The target is gamma-glutamylcyclotransferase from Novosphingobium.

Target sequence: MAEPQRFFFYGTLMACSEHPLARRLHRLLRSLGPGYLPGRLVALPDRKGWYPALTDGEGRVAGEVYVPRRGSLTPHELAALDRYEGCLRNARLRSDYWRATLGARLVARVGLQGADLRPRLAVQAYVWSGVLPRAAVPIEDGDFAAWLARTGARAYAGG

Starting minibinder sequence: RNFLAGYEPLQADAEALGPAGGDEDDFLIEATFLLKSKSGKYYSLIINDIYNFKKKKILKIISAKEKEITEAEAKKLYKALQ

All structures and binding effects described here are predicted by computation, and none has been measured.

What does A14V do in the binder's first strand, where Ala14 touches the target's Leu117 and Pro119 and pairs backbone to backbone with its Arg120?

The swap is predicted to be beneficial and is carried forward. Val14 keeps those contacts and also reaches the target's Leu112, while the binder's Arg1 and Phe33 gain contacts with the target's Gln113. Valine suits a strand, and its extra methyl groups probably fill this nonpolar patch more fully than alanine can.

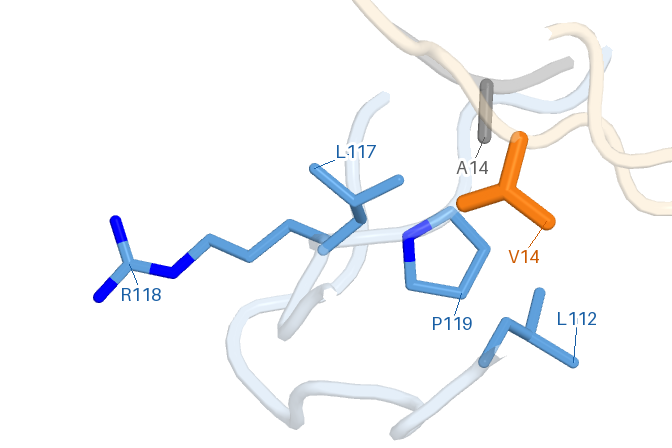
A14V, with the old side chain in gray, the new one in orange, and the target's Leu112, Leu117, Arg118 and Pro119 in blue. The close-ups each come from a single predicted structure, whose polar contacts are dashed; the description keeps to bonds found in a majority of the models.

How does A16I fare further along that strand, where Ala16 meets the target only through a backbone hydrogen bond with Arg120?

This variant is a better predicted binder and becomes the best design so far. Ile16 retains the backbone bond and lays its side chain against the target's Pro119 and Leu121. The gain likely comes from burying nonpolar surface beside an existing strand pairing.

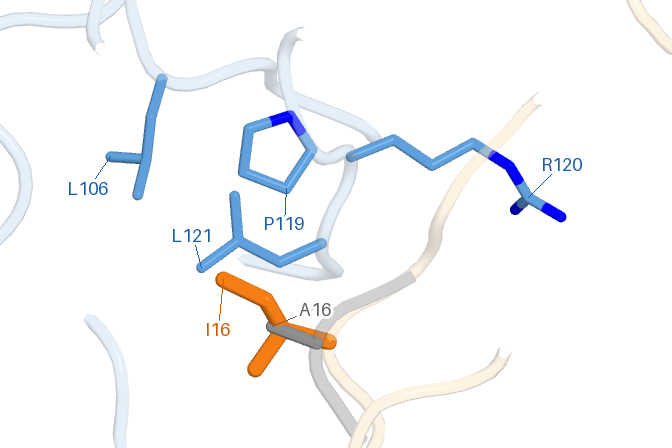
A16I beside the target's Leu106, Pro119, Arg120 and Leu121.

What happens with E15R+Y51F, given that the binder's Glu15 forms a salt bridge with the target's Arg120, and Tyr51, in the binder's third strand, rests on the target's Val110?

The pair is predicted to be deleterious and is dropped. Arg15 still lies against Arg120, but now brings positive charge close to positive charge, while Phe51 keeps the Val110 contact. Repulsion is a plausible cause, although this trial cannot separate it from the loss of the tyrosine hydroxyl.

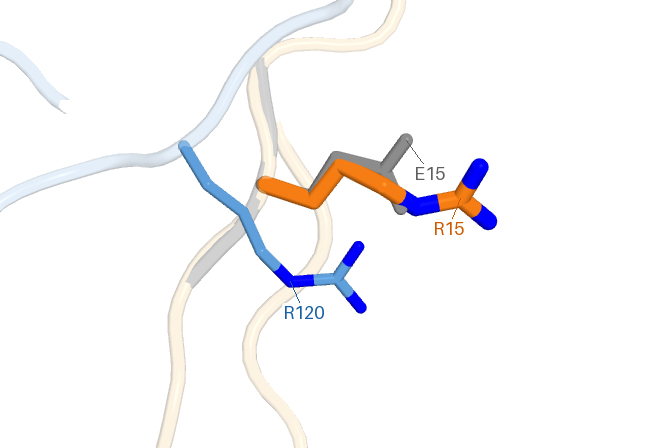
E15R beside the target's Arg120.

What is the effect of A12T, at a first-strand alanine that touches the target's Leu117?

It is predicted to be neutral, so Ala12 stays. Thr12 touches the same leucine, and elsewhere the binder's Ile16 and Ala31 pick up the target's Leu106 and Leu112, respectively. These added contacts bring no clear advantage.

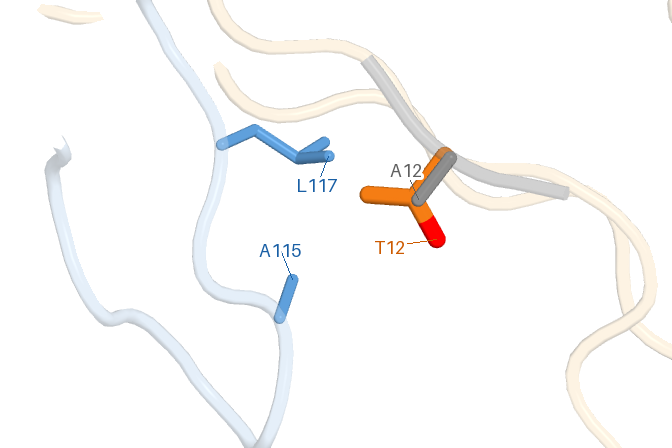
A12T near the target's Ala115 and Leu117.

How about F3P+E15I? The binder's loop residue Phe3 leans on the target's Gln113 and hydrogen-bonds to it through the backbone, while Glu15 pairs with the target's Arg120.

The result is expected to be a weaker binder than the best design so far. Pro3 touches Gln113 without the hydrogen bond, and the binder's Arg1 and Ile47 lose their contacts with that glutamine. Ile15 stays against Arg120 but cannot form a salt bridge. Proline lacks a backbone NH and restricts loop shape, which may unsettle this region, but either swap could be responsible.

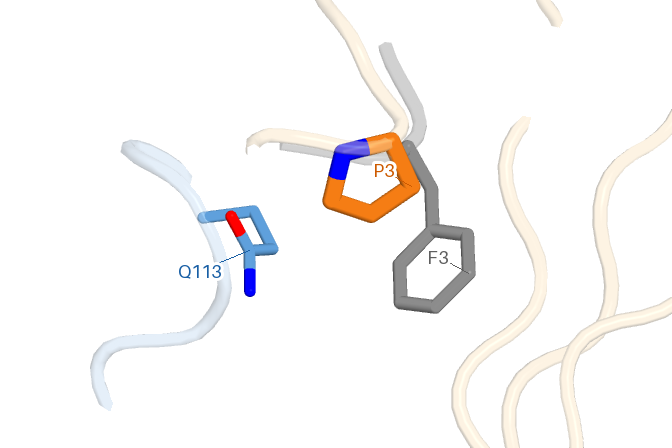
F3P next to the target's Gln113.

What does Y51V do, replacing the third-strand tyrosine that rests on the target's Val110?

By the model, this variant is less likely to bind, and Tyr51 is kept. Val51 only grazes the target's Val110 and Leu112, and the backbone bond from the binder's Arg1 to the target's Gln113 disappears. Valine probably cannot offer the reach and broad face of an aromatic ring.

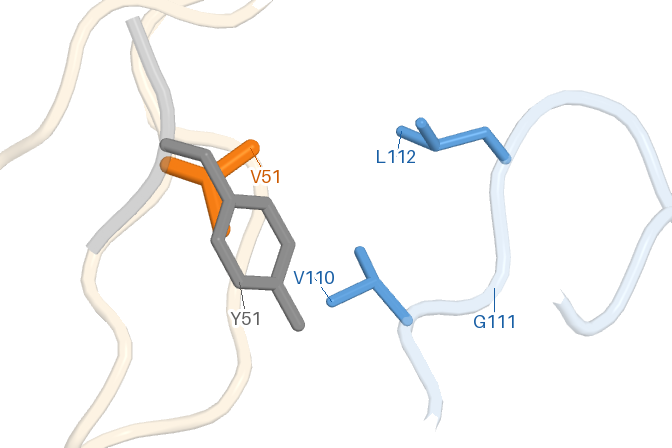
Y51V with the target's Val110, Gly111 and Leu112.

What follows from D13N+F27Q? In the best design so far, first-strand Asp13 forms salt bridges with the target's Arg105 and Arg120, and second-strand Phe27 lies against the target's Leu32.

This is a far poorer predicted binder, and neither swap is kept. Asn13 manages a hydrogen bond to Arg105 but no salt bridges, and Gln27 has no lasting contact with the target. The binder's Glu15 also stops packing against Arg120, while its Gln82 gains a backbone bond to Arg105. Losing both charge pairing and a nonpolar contact likely explains the large drop, though the share of each is unknown.

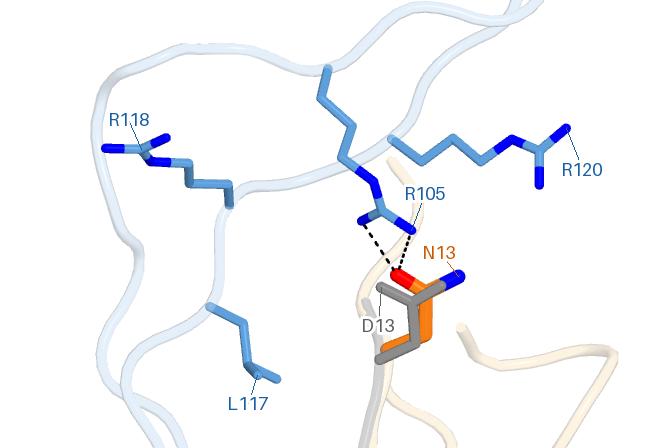
D13N among the target's Arg105, Leu117, Arg118 and Arg120.

How does Y51I fare, with isoleucine taking over from the tyrosine against the target's Val110?

The swap is predicted to be deleterious and is set aside. Ile51 still contacts Val110, so the contacts alone do not explain the result. Together with Y51V, it suggests that a branched aliphatic side chain is a poor substitute for the flat ring here.

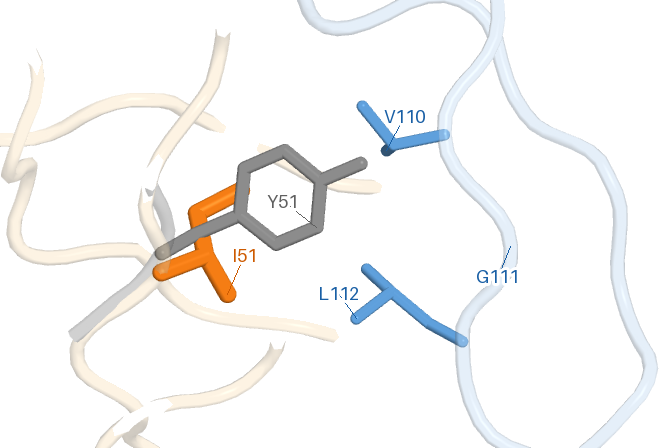
Y51I with the target's Val110, Gly111 and Leu112.

What happens when A12R puts a long, charged side chain where the binder's Ala12 touches the target's Leu117?

Predicted binding is about the same, and the swap is not adopted. Arg12 reaches the target's Ala115 as well as Leu117. The target's Leu112 gains contact with the binder's Ala31 but loses it with Val14 and Ile29. Since alanine, threonine and arginine fare alike, position 12 appears tolerant of both size and charge.

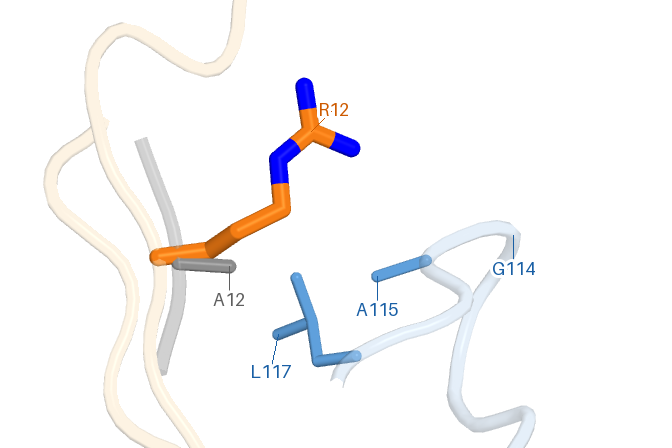
A12R near the target's Gly114, Ala115 and Leu117.

What about E30K, a charge reversal at a second-strand glutamate that makes no consistent contact with the target?

It is predicted to be neutral, leaving the best design so far unchanged. The binder's Lys30 does not engage the target either, which is probably why the sign of its charge matters little.

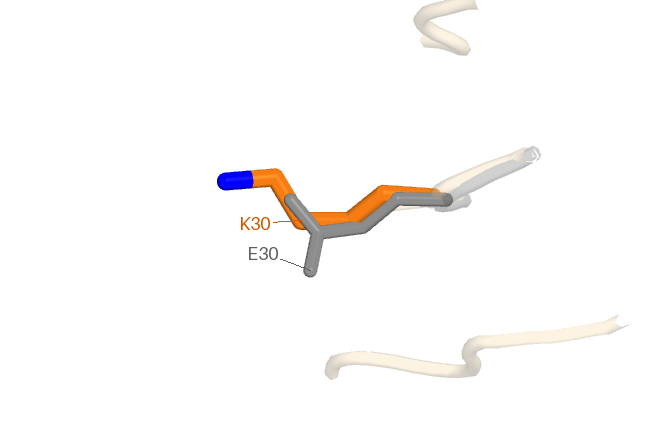
E30K on the binder, with no target residue close enough to be drawn.

What does F27Y do by adding a hydroxyl to the binder ring that lies against the target's Leu32?

The variant is about as likely to bind, by the model, and Phe27 stays. Tyr27 keeps the Leu32 contact and hydrogen-bonds to the target's Arg30, while the binder's Ile16 gains the target's Leu106. The new hydrogen bond may do little more than replace bonds these groups would make with water.

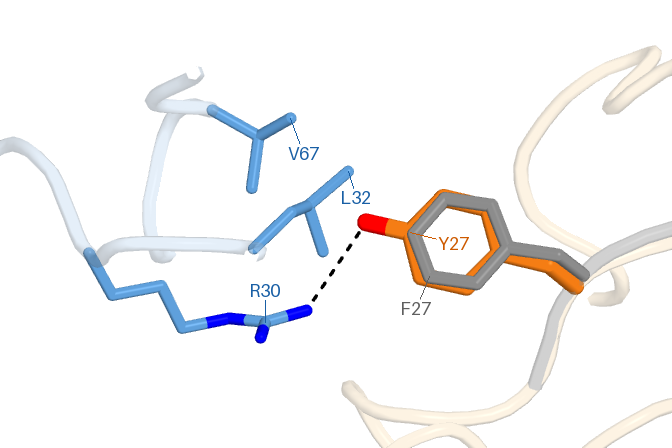
F27Y beside the target's Arg30, Leu32 and Val67.

How does F3L compare, in the loop where the binder's Phe3 has both packing and a backbone hydrogen bond with the target's Gln113?

This swap is predicted to be neutral and is not carried forward. Leu3 preserves both interactions, although the binder's Arg1 loses its own bond to Gln113. An aromatic ring seems unnecessary here, perhaps because leucine supplies enough bulk and, unlike proline, leaves the backbone free to bond.

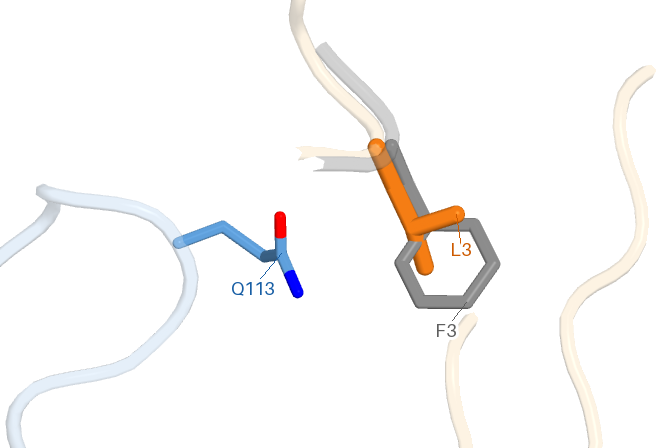
F3L next to the target's Gln113.

What comes of F27Y+F53W, where the binder's Phe27 touches the target's Leu32 and its loop residue Phe53 touches the target's Val110?

The design is expected to be neither a stronger nor a weaker binder, so both phenylalanines stay. Tyr27 again adds a hydrogen bond to the target's Arg30. Trp53 bonds to the backbone of Leu32 and spreads over the target's Leu106, Ala108, Val110 and Pro119. The contacts do not explain why this broader interface brings no gain.

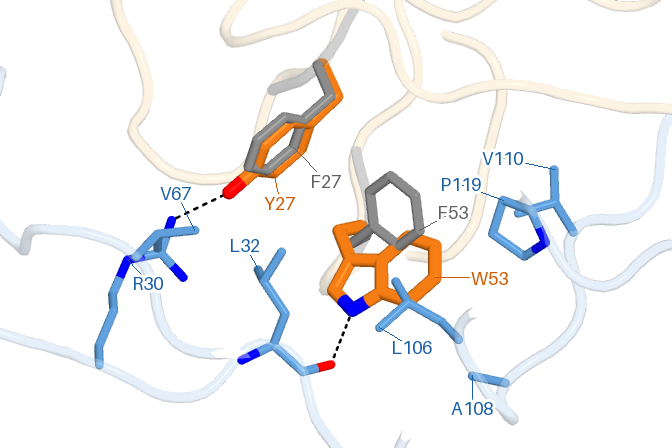
F27Y+F53W with the target's Arg30, Leu32, Leu106, Ala108, Val110 and Pro119.

What does V14Y+E15Q do to the first strand, where Val14 sits among the target's Leu112, Leu117 and Pro119, and Glu15 forms a salt bridge with the target's Arg120?

The pair is predicted to be strongly deleterious and is dropped. Tyr14 keeps the strand pairing and the Pro119 contact, and it touches the target's Val110 and Leu112 while hydrogen-bonding to their backbones, but it leaves Leu117. Gln15 only brushes Arg120, and the binder's Ile29 loses Leu112. Tyrosine may be too bulky for a site that suits valine, though the lost salt bridge could also contribute.

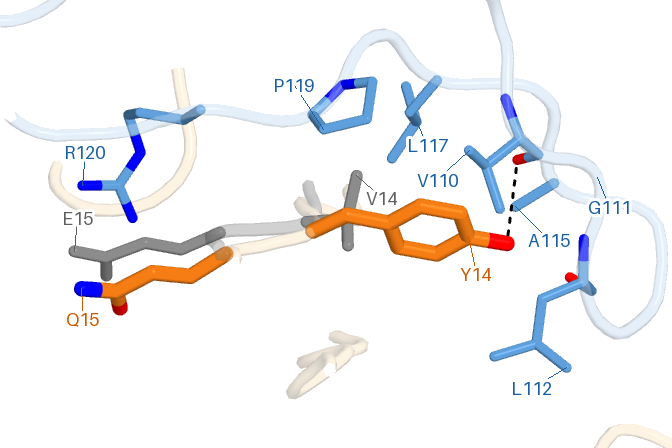
V14Y+E15Q with the target's Val110, Leu112, Leu117, Pro119 and Arg120.

How does F3Y+F53L fare, changing the binder's loop phenylalanines that touch the target's Gln113 and Val110, respectively?

It is a better predicted binder and becomes the best design so far. Tyr3 keeps the packing and backbone bond with Gln113, while Leu53 makes only glancing contact with the target's Leu32, Leu106 and Val110. The binder's Ala12 loses the target's Leu117, and its Ile29 loses the target's Leu112. These contacts offer no clear reason for the improvement, and neither swap can be credited alone.

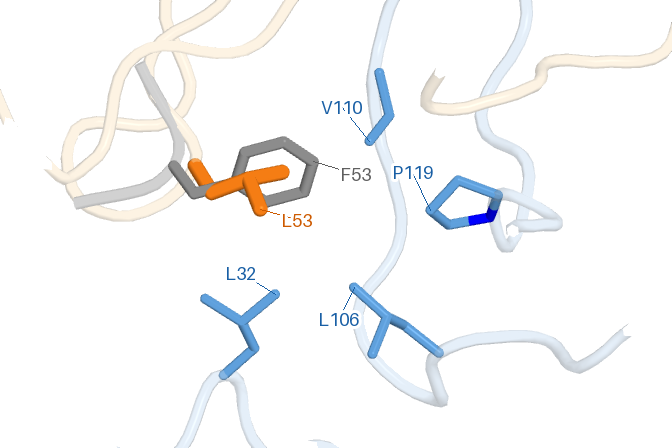
F53L near the target's Leu32, Leu106, Val110 and Pro119.

What is the effect of I58T in the fourth strand, where the binder's Ile58 rests against the target's Leu112?

It is predicted to be neutral, and Ile58 is retained. The smaller Thr58 just skims the target's Gly111 and Leu112, while the binder's Tyr51 gains a hydrogen bond to the backbone of Gly111. That bond may offset the reduced packing, or the isoleucine contact may simply contribute little.

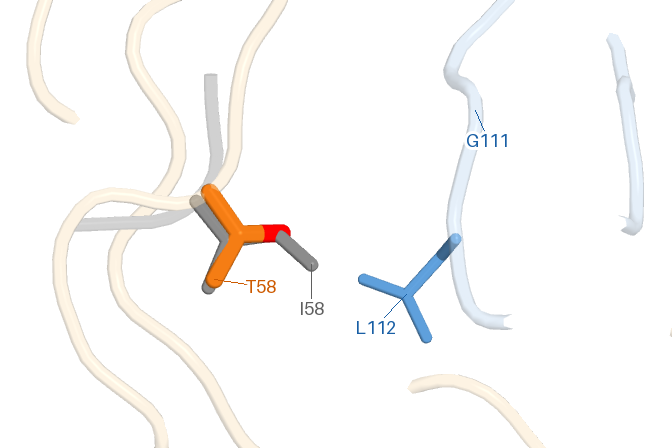
I58T beside the target's Gly111 and Leu112.

What happens with E15L+D49L, where the binder's Glu15 pairs with the target's Arg120 and its third-strand Asp49 scarcely reaches the target's Leu112?

By the model, this variant is about as likely to bind as the best design so far, and it is not adopted. Leu15 lies along Arg120 without a salt bridge, while Leu49 and the binder's Phe33 both settle against Leu112. Added nonpolar contact may compensate for the lost charge pair, or that salt bridge may matter little. No trial changes Glu15 alone, so both readings remain open.

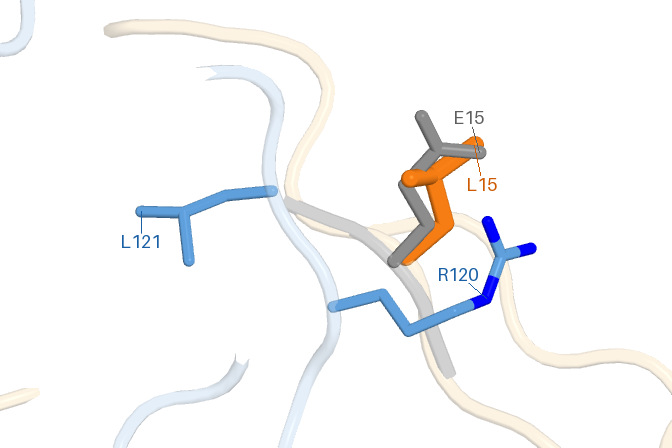
E15L beside the target's Arg120 and Leu121.

Which design comes out best overall?

It carries F3Y+A14V+A16I+F53L and is a far better predicted binder than the start, with a confidently modelled interface.

Final sequence: RNYLAGYEPLQADVEILGPAGGDEDDFLIEATFLLKSKSGKYYSLIINDIYNLKKKKILKIISAKEKEITEAEAKKLYKALQ

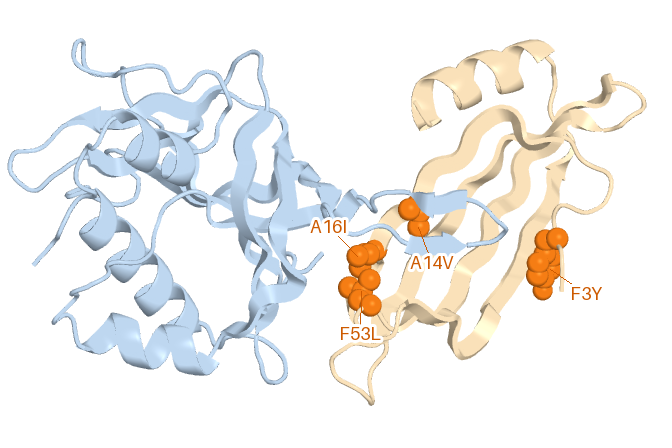
The whole final complex, with the target in pale blue, the binder in pale orange, and side chains that differ from the start as orange spheres.

So what does this target want from a binder?

The predictions favor a first strand that pairs with the backbone of the target's Arg120 and presents branched nonpolar side chains: Val14 toward the target's Leu117 and Pro119, and Ile16 toward Pro119 and Leu121. They also support an acidic Asp13 facing the target's Arg105 and Arg120, and an aromatic residue at binder position 27 against the target's Leu32, although these features are only removed together. Glutamate suits binder position 15, with leucine tolerated alongside D49L.

Around the target's Val110 to Gln113, the predictions favor tyrosine at binder position 51, and a residue at position 3 that keeps both packing and the backbone bond to Gln113. Tyr3 with Leu53 is the preferred loop combination, while binder positions 12, 30 and 58 tolerate the swaps tried.

They argue against valine or isoleucine at binder position 51. Less certainly, because the evidence comes from paired swaps, they also disfavor proline at 3, loss of the charge at 13, tyrosine at 14, arginine at 15 and glutamine at 27. Extra contacts alone, as with F27Y+F53W, do not ensure a better predicted binder.